# Mutating a minibinder against an SH2 domain-containing protein

An asparagine in one strand of the target, an SH2 domain-containing protein from Cyprinoidei, offered both its backbone and its side-chain amide to the starting minibinder. All structures and binding changes described here came from computational prediction, with nothing measured at the bench.

Target sequence: MVLFFYTKDLDPQWYMGQISREEAKVSLRRVNKDGTFLVRDSSTGCTEQPYTLMVLHQQRVYNIQIRFLGNKGGYSLGSGLNGIENFSSVMDMIMHHYKTPLLLIDGIQRGGRPQRQCCLTHPAPSWPT

Starting binder: MEIYYNPNLRQYSIILSSGEVDYVSEESLDRYEELEPEVDPDDVELRAALREAKEDLERRRAQ

Folding the sequences together gives this model.
């Protein structure tokens, strides 16, 4: 039985499960630091987009879909320049972005490449305030 | 509300009047009717933005 192997994919320090978008925003704003984040279930529960990563940066909340690409494809984020990195688990994805900034795009970006960059810093559900 | 399309990512950026940002893929918009019941009905701006993004996608595909 490899059940515990799958249940270790989502850490309760940052995974909130089935909560509303508004409740999630309250949790982020309670901490209110750049890189504050959480993962919640997508509102649809769709197998191709099971989770949403929410990140607070410069007073803006970003909602980023976590895509599931099937058993061989793993998980990817739908943000940044191309979102081509795949992760075998959501845990690996989160651990990666503690050290590697998310590329956040707020509109038309061209030549000069003015991009917002933000590492994940504070897991909102578990962070003491 | 502002809506921007990124052809490299096949993704829309929706910027709400509050400053909140949503990234929504073409694949999500193809399933828009599945999203409509799950989006908070009181979030009038987000629902309007998703509808506008879906219409924009349809226009781009018709060209």
């Amino acid at each position: 039985m490899v059940l515990f192997f799958y249940t270790k994919d989502l850490d309760p320090q940052w995974y909130m499960g089935q909560i509303s978008r508004e409740e999630a925003k309250v949790s982020l704003r309670r901490v209110n630091k750049d890189g504050t984040f959480l993962v919640r279930d997508s509102s649809t529960g769709c197998t191709e987009q099971p989770y949403t990563l929410m990140v607070l940066h410069q007073q803006r909340v970003y909602n980023i879909q976590i895509r599931f690409l099937g058993n061989k494809g793993g998980y990817s984020l739908g943000s940044g320049l191309n979102g081509i990195e795949n992760f075998s688990s959501v845990m690996d994805m989160i651990m990666h972005h503690y050290k590697t900034p998310l590329l956040l795009i707020d509109g038309i970006q061209r030549g000069g490449r003015p991009q917002r960059q933000c590492c994940l810093t504070h897991p909102a559900p578990s962070w003491p305030t | 509300m502002e809506i921007y399309y990124n052809p490299n990512l096949r993704q829309y950026s929706i910027i709400l009047s509050s400053g909140e940002v949503d990234y929504v893929s073409e694949e999500s918009l193809d399933r828009y009717e599945e999203l409509e019941p799950e989006v908070d009905p009181d979030d009038v701006e987000l629902r309007a933005a998703l509808r506008e993004a879906k219409e924009d996608l349809e226009r781009r595909r018709a060209q």

That asparagine, Asn63, joined target Val61 in pairing with the binder's third strand. On one side lay the target's helical Arg21 and Lys25, and on the other its Ile64, Ile105 and a loop bearing Ser79. The binder's first helix reached target Glu48 and Gln49. Each candidate was built on and compared with the baseline, the best design up to that point.

## G19F + V21A + S28Y

In the binder's third strand, Gly19 grazed target Arg60, while Val21 paired with target Val61 and Asn63 and rested on Tyr62. Ser28, in the first helix, hydrogen-bonded to target Gln49. Predicted affinity was lower with the three mutations. Phe19 added backbone pairing with target Val61 and Ala21 stayed paired, but Tyr28 lost the hydrogen bond, and binder Glu20 no longer lay against Val61. These losses may have outweighed the extra pairing.

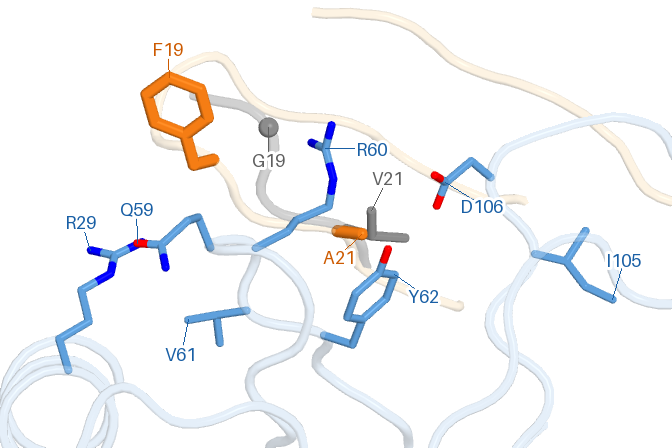
V21A and G19F near target Val61 and Tyr62, with old side chains in gray, new ones in orange and target residues in blue. Throughout, dashed lines are the polar contacts of just the one model drawn; the text counts only contacts that most of the models share.

## D22H + S25P

Binder Asp22 formed a salt bridge with target Arg21 and a hydrogen bond with Asn63, while Ser25, further along the third strand, only brushed target Gln49. This candidate came out ahead in the prediction and became the baseline. His22 lay against both of the aspartate's partners and kept the hydrogen bond, while binder Asp43 took up a salt bridge with Arg21. Pro25 nestled against target Arg67, Gly78 and Ser79. The two rings probably added packing without leaving the arginine's charge unpaired, though their separate contributions were unknown.

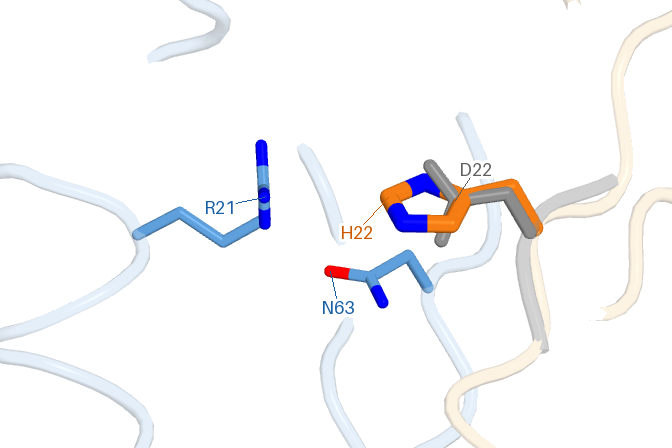
D22H beside target Arg21 and Asn63.

## N8R + L9F

Both mutations fell in a binder loop, where Asn8 had no steady partner and Leu9 made a backbone hydrogen bond to target Ser79. The predicted effect was negative. Arg8 also found no partner, whereas Phe9 kept the bond and added packing against target Gly80, Leu81 and Ile105. The contacts did not explain the decline.

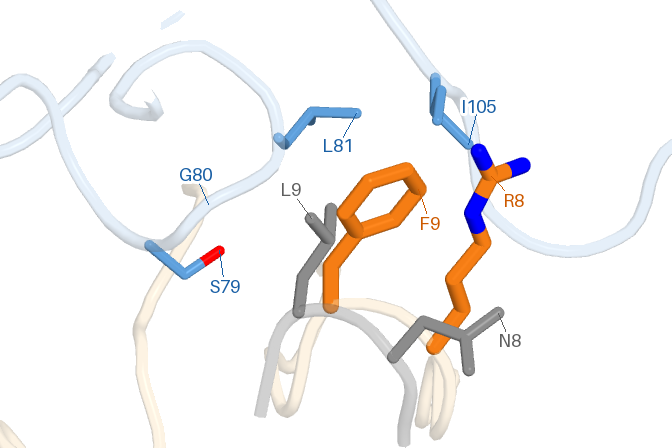
L9F and N8R with target Ser79, Gly80, Leu81 and Ile105.

## E20D + P25D

Binder Glu20, in the third strand, formed salt bridges with target Arg21 and Lys25, hydrogen-bonded to Asn63 and lay against Val61. Binder Pro25 sat against target Arg67, Gly78 and Ser79. The double aspartate candidate ranked lower. Asp20 held only Lys25, and Asp25 traded the proline's packing for a salt bridge with Arg67. Aspartate is a methylene shorter than glutamate and may have been unable to span the same partners.

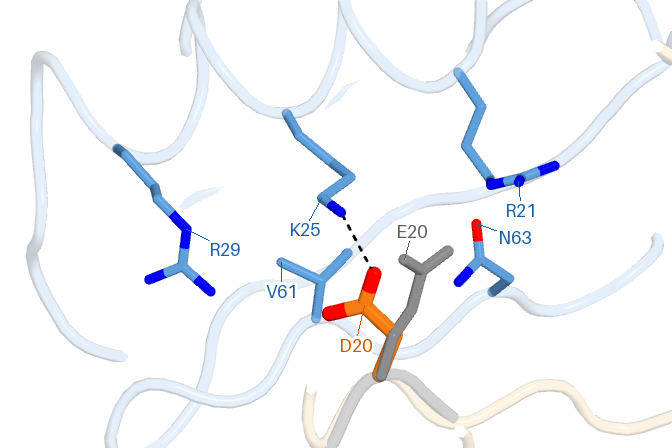
E20D near target Arg21, Lys25 and Asn63.

## E20D + E38R

Here the shortening of binder Glu20, which bridged target Arg21 and Lys25, accompanied a charge reversal at helical Glu38, which skimmed target Ser43 and Thr44. The pair was predicted to be damaging. Neither new residue made steady contact, and the binder shifted, losing among other contacts the hydrogen bond from its Ser28 to target Gln65. Loss of the salt bridges was a plausible cause.

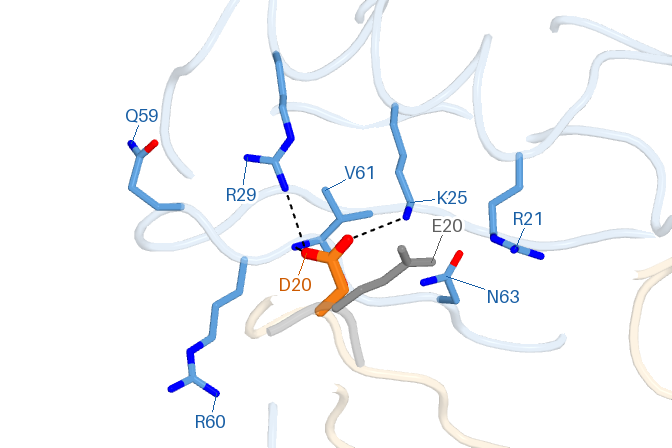
E20D with target Arg21, Lys25, Val61 and Asn63.

## N6S + E20D + E27R

Asn6, in the binder's first strand, lightly touched target Ile105. Binder Glu20 held target Arg21 and Lys25, and helical Glu27 formed a salt bridge with target Arg67. This combination fell behind in the prediction. In a shifted pose, Asp20 reached Arg21 and Asn63 but missed Lys25, Arg27 had no steady partner, and Ser6 grazed target Asp106 and Gly107. New salt bridges from binder Glu2 to target Arg60 and Arg116 apparently did not compensate.

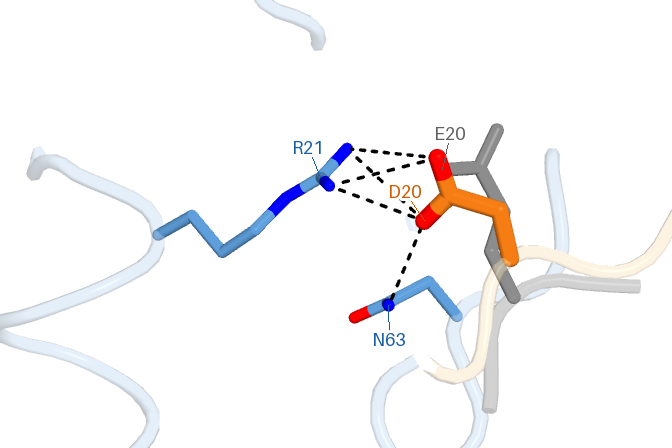
E20D with target Arg21 and Asn63, the old binder superimposed on the new pose.

## R10H + E20K

Arg10, in the binder's second strand, made glancing contact with target Ser79, and binder Glu20 supplied the counter-charge to target Arg21 and Lys25. Predicted affinity was far lower. The binder adopted a different pose, with Lys20 against target Leu103 and His10 brushing target Arg21. A positive side chain facing the basic pair would be repelled, which could account for the move.

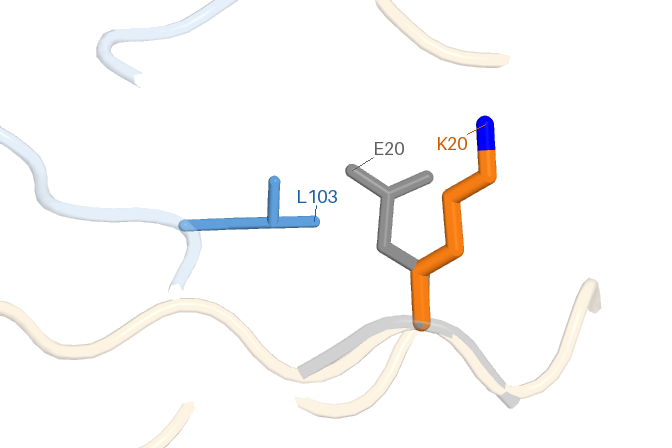
E20K with target Leu103, the old binder superimposed on the new pose.

## E20T + S28T

Threonine replaced both binder Glu20, the partner of target Arg21, Lys25 and Asn63, and binder Ser28, which hydrogen-bonded to target Gln49 and Gln65. The candidate ranked far lower, and no reliable binding arrangement emerged. Short and uncharged, threonine probably could not stand in for the glutamate, although added branching at position 28 may have contributed.

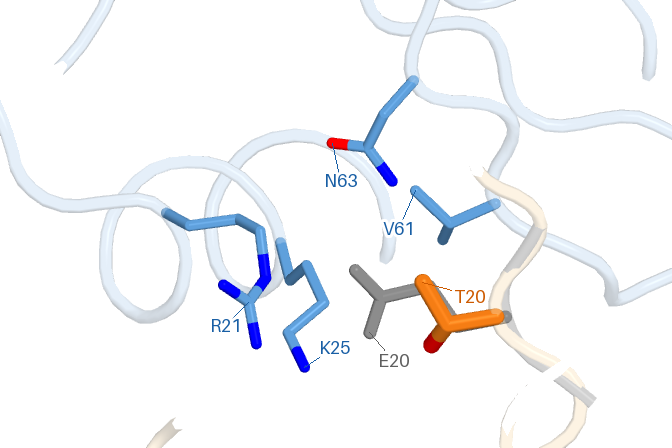
E20T near target Arg21 and Lys25, the variant superimposed on the earlier design's pose.

## S18D + Y23Q + E36M

Binder Ser18, in a loop, and Glu36, in the first helix, had no steady partners. Binder Tyr23 paired with the backbone of target Asn63, lay against Tyr62, Ile64 and Ile105, and hydrogen-bonded to the Ile105 backbone. The mutations were predicted to be tolerated, and the baseline stood. Asp18 gained a salt bridge with target Lys25, while Met36 stayed free. Gln23 preserved the tyrosine's contacts except with Tyr62, suggesting that an aromatic ring was dispensable.

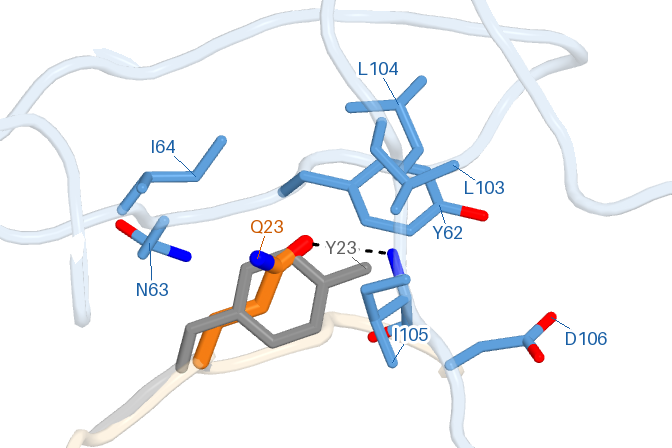
Y23Q among target Tyr62, Asn63, Ile64 and Ile105.

## P25S + S28A

Binder Pro25, resting on target Arg67, Gly78 and Ser79, reverted to serine, and binder Ser28 gave up the hydroxyl that engaged target Gln49 and Gln65. The predicted effect was negative. Ser25 touched only Ser79, and Ala28 merely brushed the glutamines. Either the thinner packing or the missing hydrogen bonds could have been responsible.

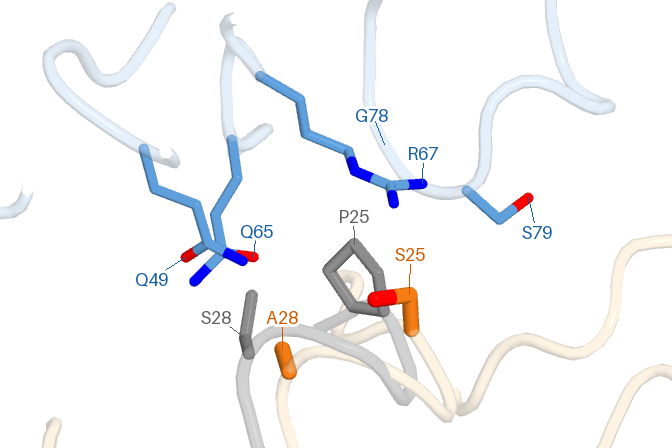
P25S and S28A with target Gln49, Gln65, Arg67, Gly78 and Ser79.

## E2R + L9F + Y23Q

Glu2, in the binder's first strand, had no steady contact. Binder Leu9 bonded through its backbone to target Ser79, and Tyr23 lay against target Tyr62, Ile64 and Ile105. Predicted affinity was about unchanged, so none of the mutations was kept. Phe9 reached target Asn82, Leu103 and Ile105, and Gln23 again preserved the hydrogen bonds. Arg2 came close to target Arg60, where repulsion may have offset any gain.

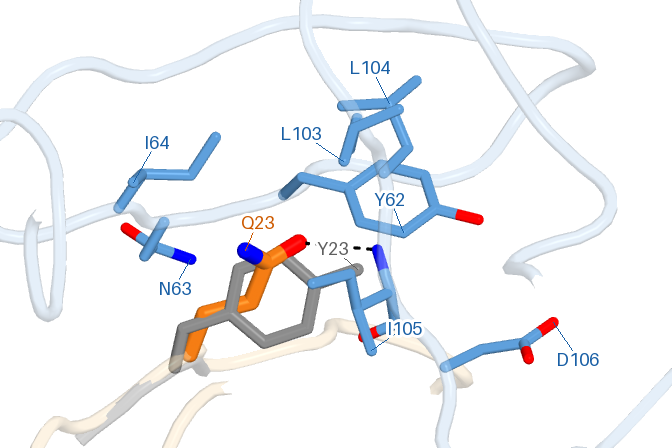
Y23Q with target Asn63, Ile64 and Ile105.

## E20R + D43Y

Binder Glu20 and the loop residue Asp43 both formed salt bridges with target Arg21, and Glu20 also held Lys25. Replacing them was predicted to be severely damaging, leaving no dependable model of the complex. Removing both acids while introducing a positive charge probably left the target's basic patch facing an incompatible surface.

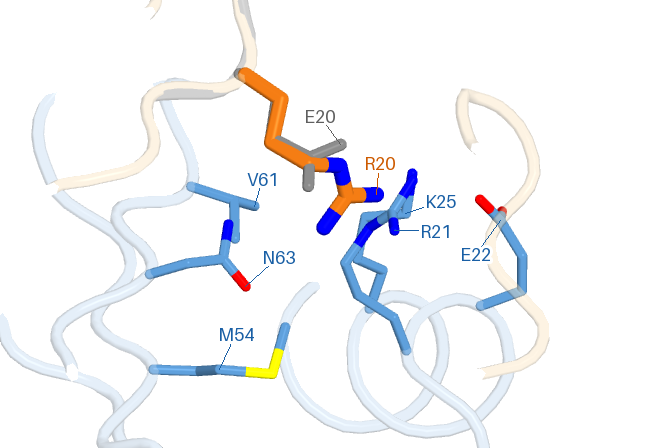
E20R near target Arg21, Glu22 and Lys25, the variant superimposed on the earlier design's pose.

## L9W + E20P + L46K

Binder Leu9 hydrogen-bonded to target Ser79, Glu20 bridged target Arg21 and Lys25, and Leu46, in the second helix, grazed Arg21. The candidate came out far behind in the prediction, with no trustworthy pose. Proline lacks both the charge and the backbone amide hydrogen, so it may have disrupted the strand as well as the salt bridges. The bulky tryptophan and added lysine could also have interfered.

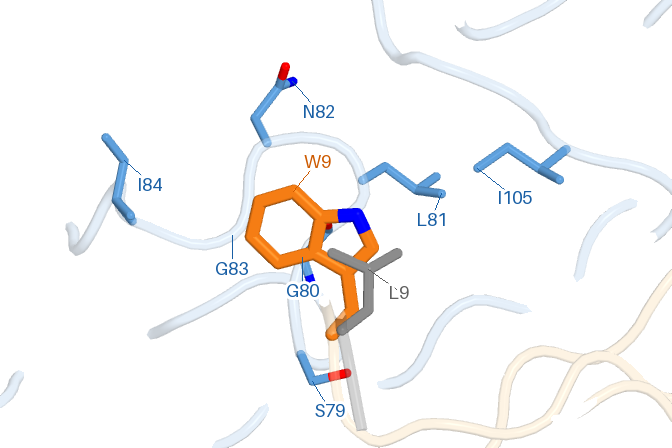
L9W near target Ser79, Leu81 and Ile105, the variant superimposed on the earlier design's pose.

## I15T + S18D + Y23Q

Ile15, in the binder's second strand, rested on target Asp106. Binder Ser18 had no steady partner, and Tyr23 contacted target Tyr62, Asn63, Ile64 and Ile105. Predicted affinity was higher, and the three mutations entered the baseline. Thr15 hydrogen-bonded to the backbone of target Gly107 and touched Ile108, Asp18 bridged to target Lys25, and Gln23 retained the hydrogen bonds. Since S18D + Y23Q had been neutral alongside E36M, threonine probably helped, its hydroxyl suiting the exposed loop backbone, although it was never tested alone.

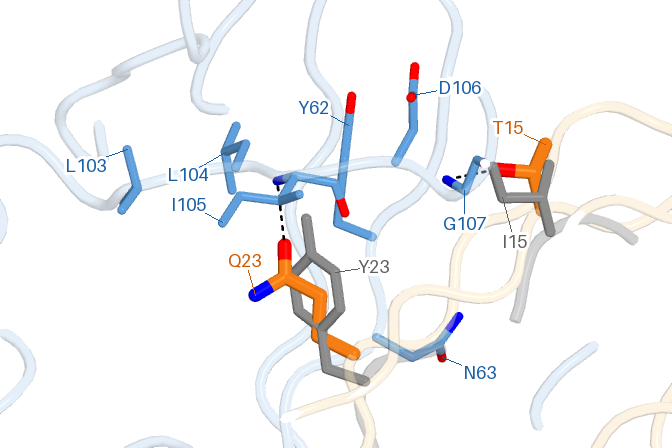
Y23Q and I15T with target Asn63, Ile105, Asp106 and Gly107.

## E2R + E36M

Binder Glu2 now lay against target Gly107 and Ile108, while Glu36 remained free. The candidate ranked about level with the baseline and was not adopted. Arg2 kept contact with Ile108, Met36 reached target Arg21, and binder Glu27 formed a salt bridge with target Arg67. Binder Thr15 lost its hold on Gly107 and Ile108, so gains and losses may have cancelled.

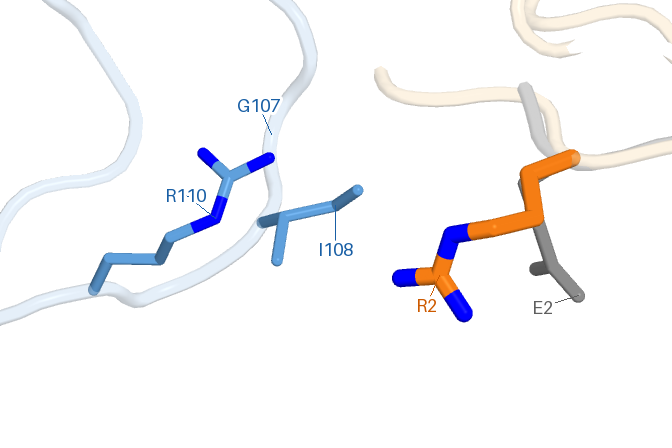
E2R beside target Gly107, Ile108 and Arg110.

## E2R + L9F + D42P

Binder Glu2 touched target Gly107 and Ile108, Leu9 bonded to target Ser79, and the loop residue Asp42 had no steady partner. The prediction showed essentially no change, and the baseline was retained. Phe9 added packing on target Ser79, Leu103 and Ile105, Arg2 only skimmed Ile108, and Pro42 stayed free. Packing lost at binder Tyr4, Thr15 and Leu35 may have balanced the larger ring's contribution.

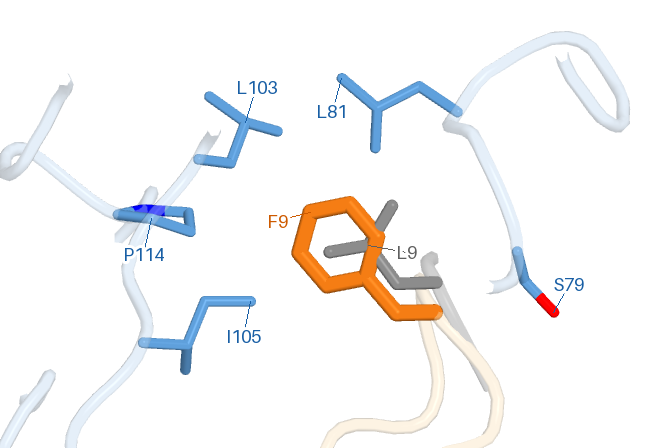
L9F with target Ser79, Leu103 and Ile105.

## The final design and the target's preferences

The best design carried I15T + S18D + D22H + Y23Q + S25P. It ranked far higher than the starting binder, and its interface was predicted with confidence.

Final binder: MEIYYNPNLRQYSITLSDGEVHQVPEESLDRYEELEPEVDPDDVELRAALREAKEDLERRRAQ

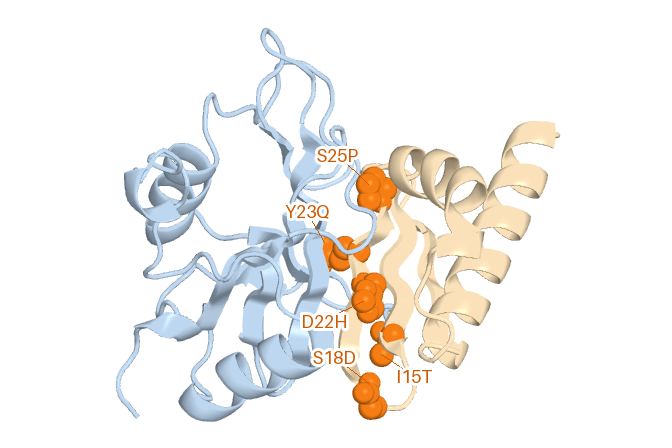
The final complex, with the target in pale blue, the binder in pale orange and side chains that differ from the start as orange spheres.

The predictions favored a binder strand paired through positions 21 and 23 with target Val61 and Asn63, and acidic side chains facing target Arg21 and Lys25. Glutamate at binder position 20 appeared central, with Asp18 and Asp43 alongside it. Every candidate that replaced it ranked lower, although each also carried other mutations.

Around this core, the predictions favored histidine at binder position 22 against target Arg21 and Asn63, together with proline at 25 against target Gly78 and Ser79. Small hydroxyl-bearing residues appeared to suit position 15 (threonine, toward target Gly107) and position 28 (serine, toward target Gln49). Position 23 accepted tyrosine or glutamine, both able to hydrogen-bond to the target's Ile105 backbone.

Larger rings at binder position 9 and arginine at position 2 brought no predicted advantage in the combinations tried. The changes to avoid, by these predictions, were replacing Pro25 or Ser28, shortening Glu20 and, above all, neutralizing or reversing its charge.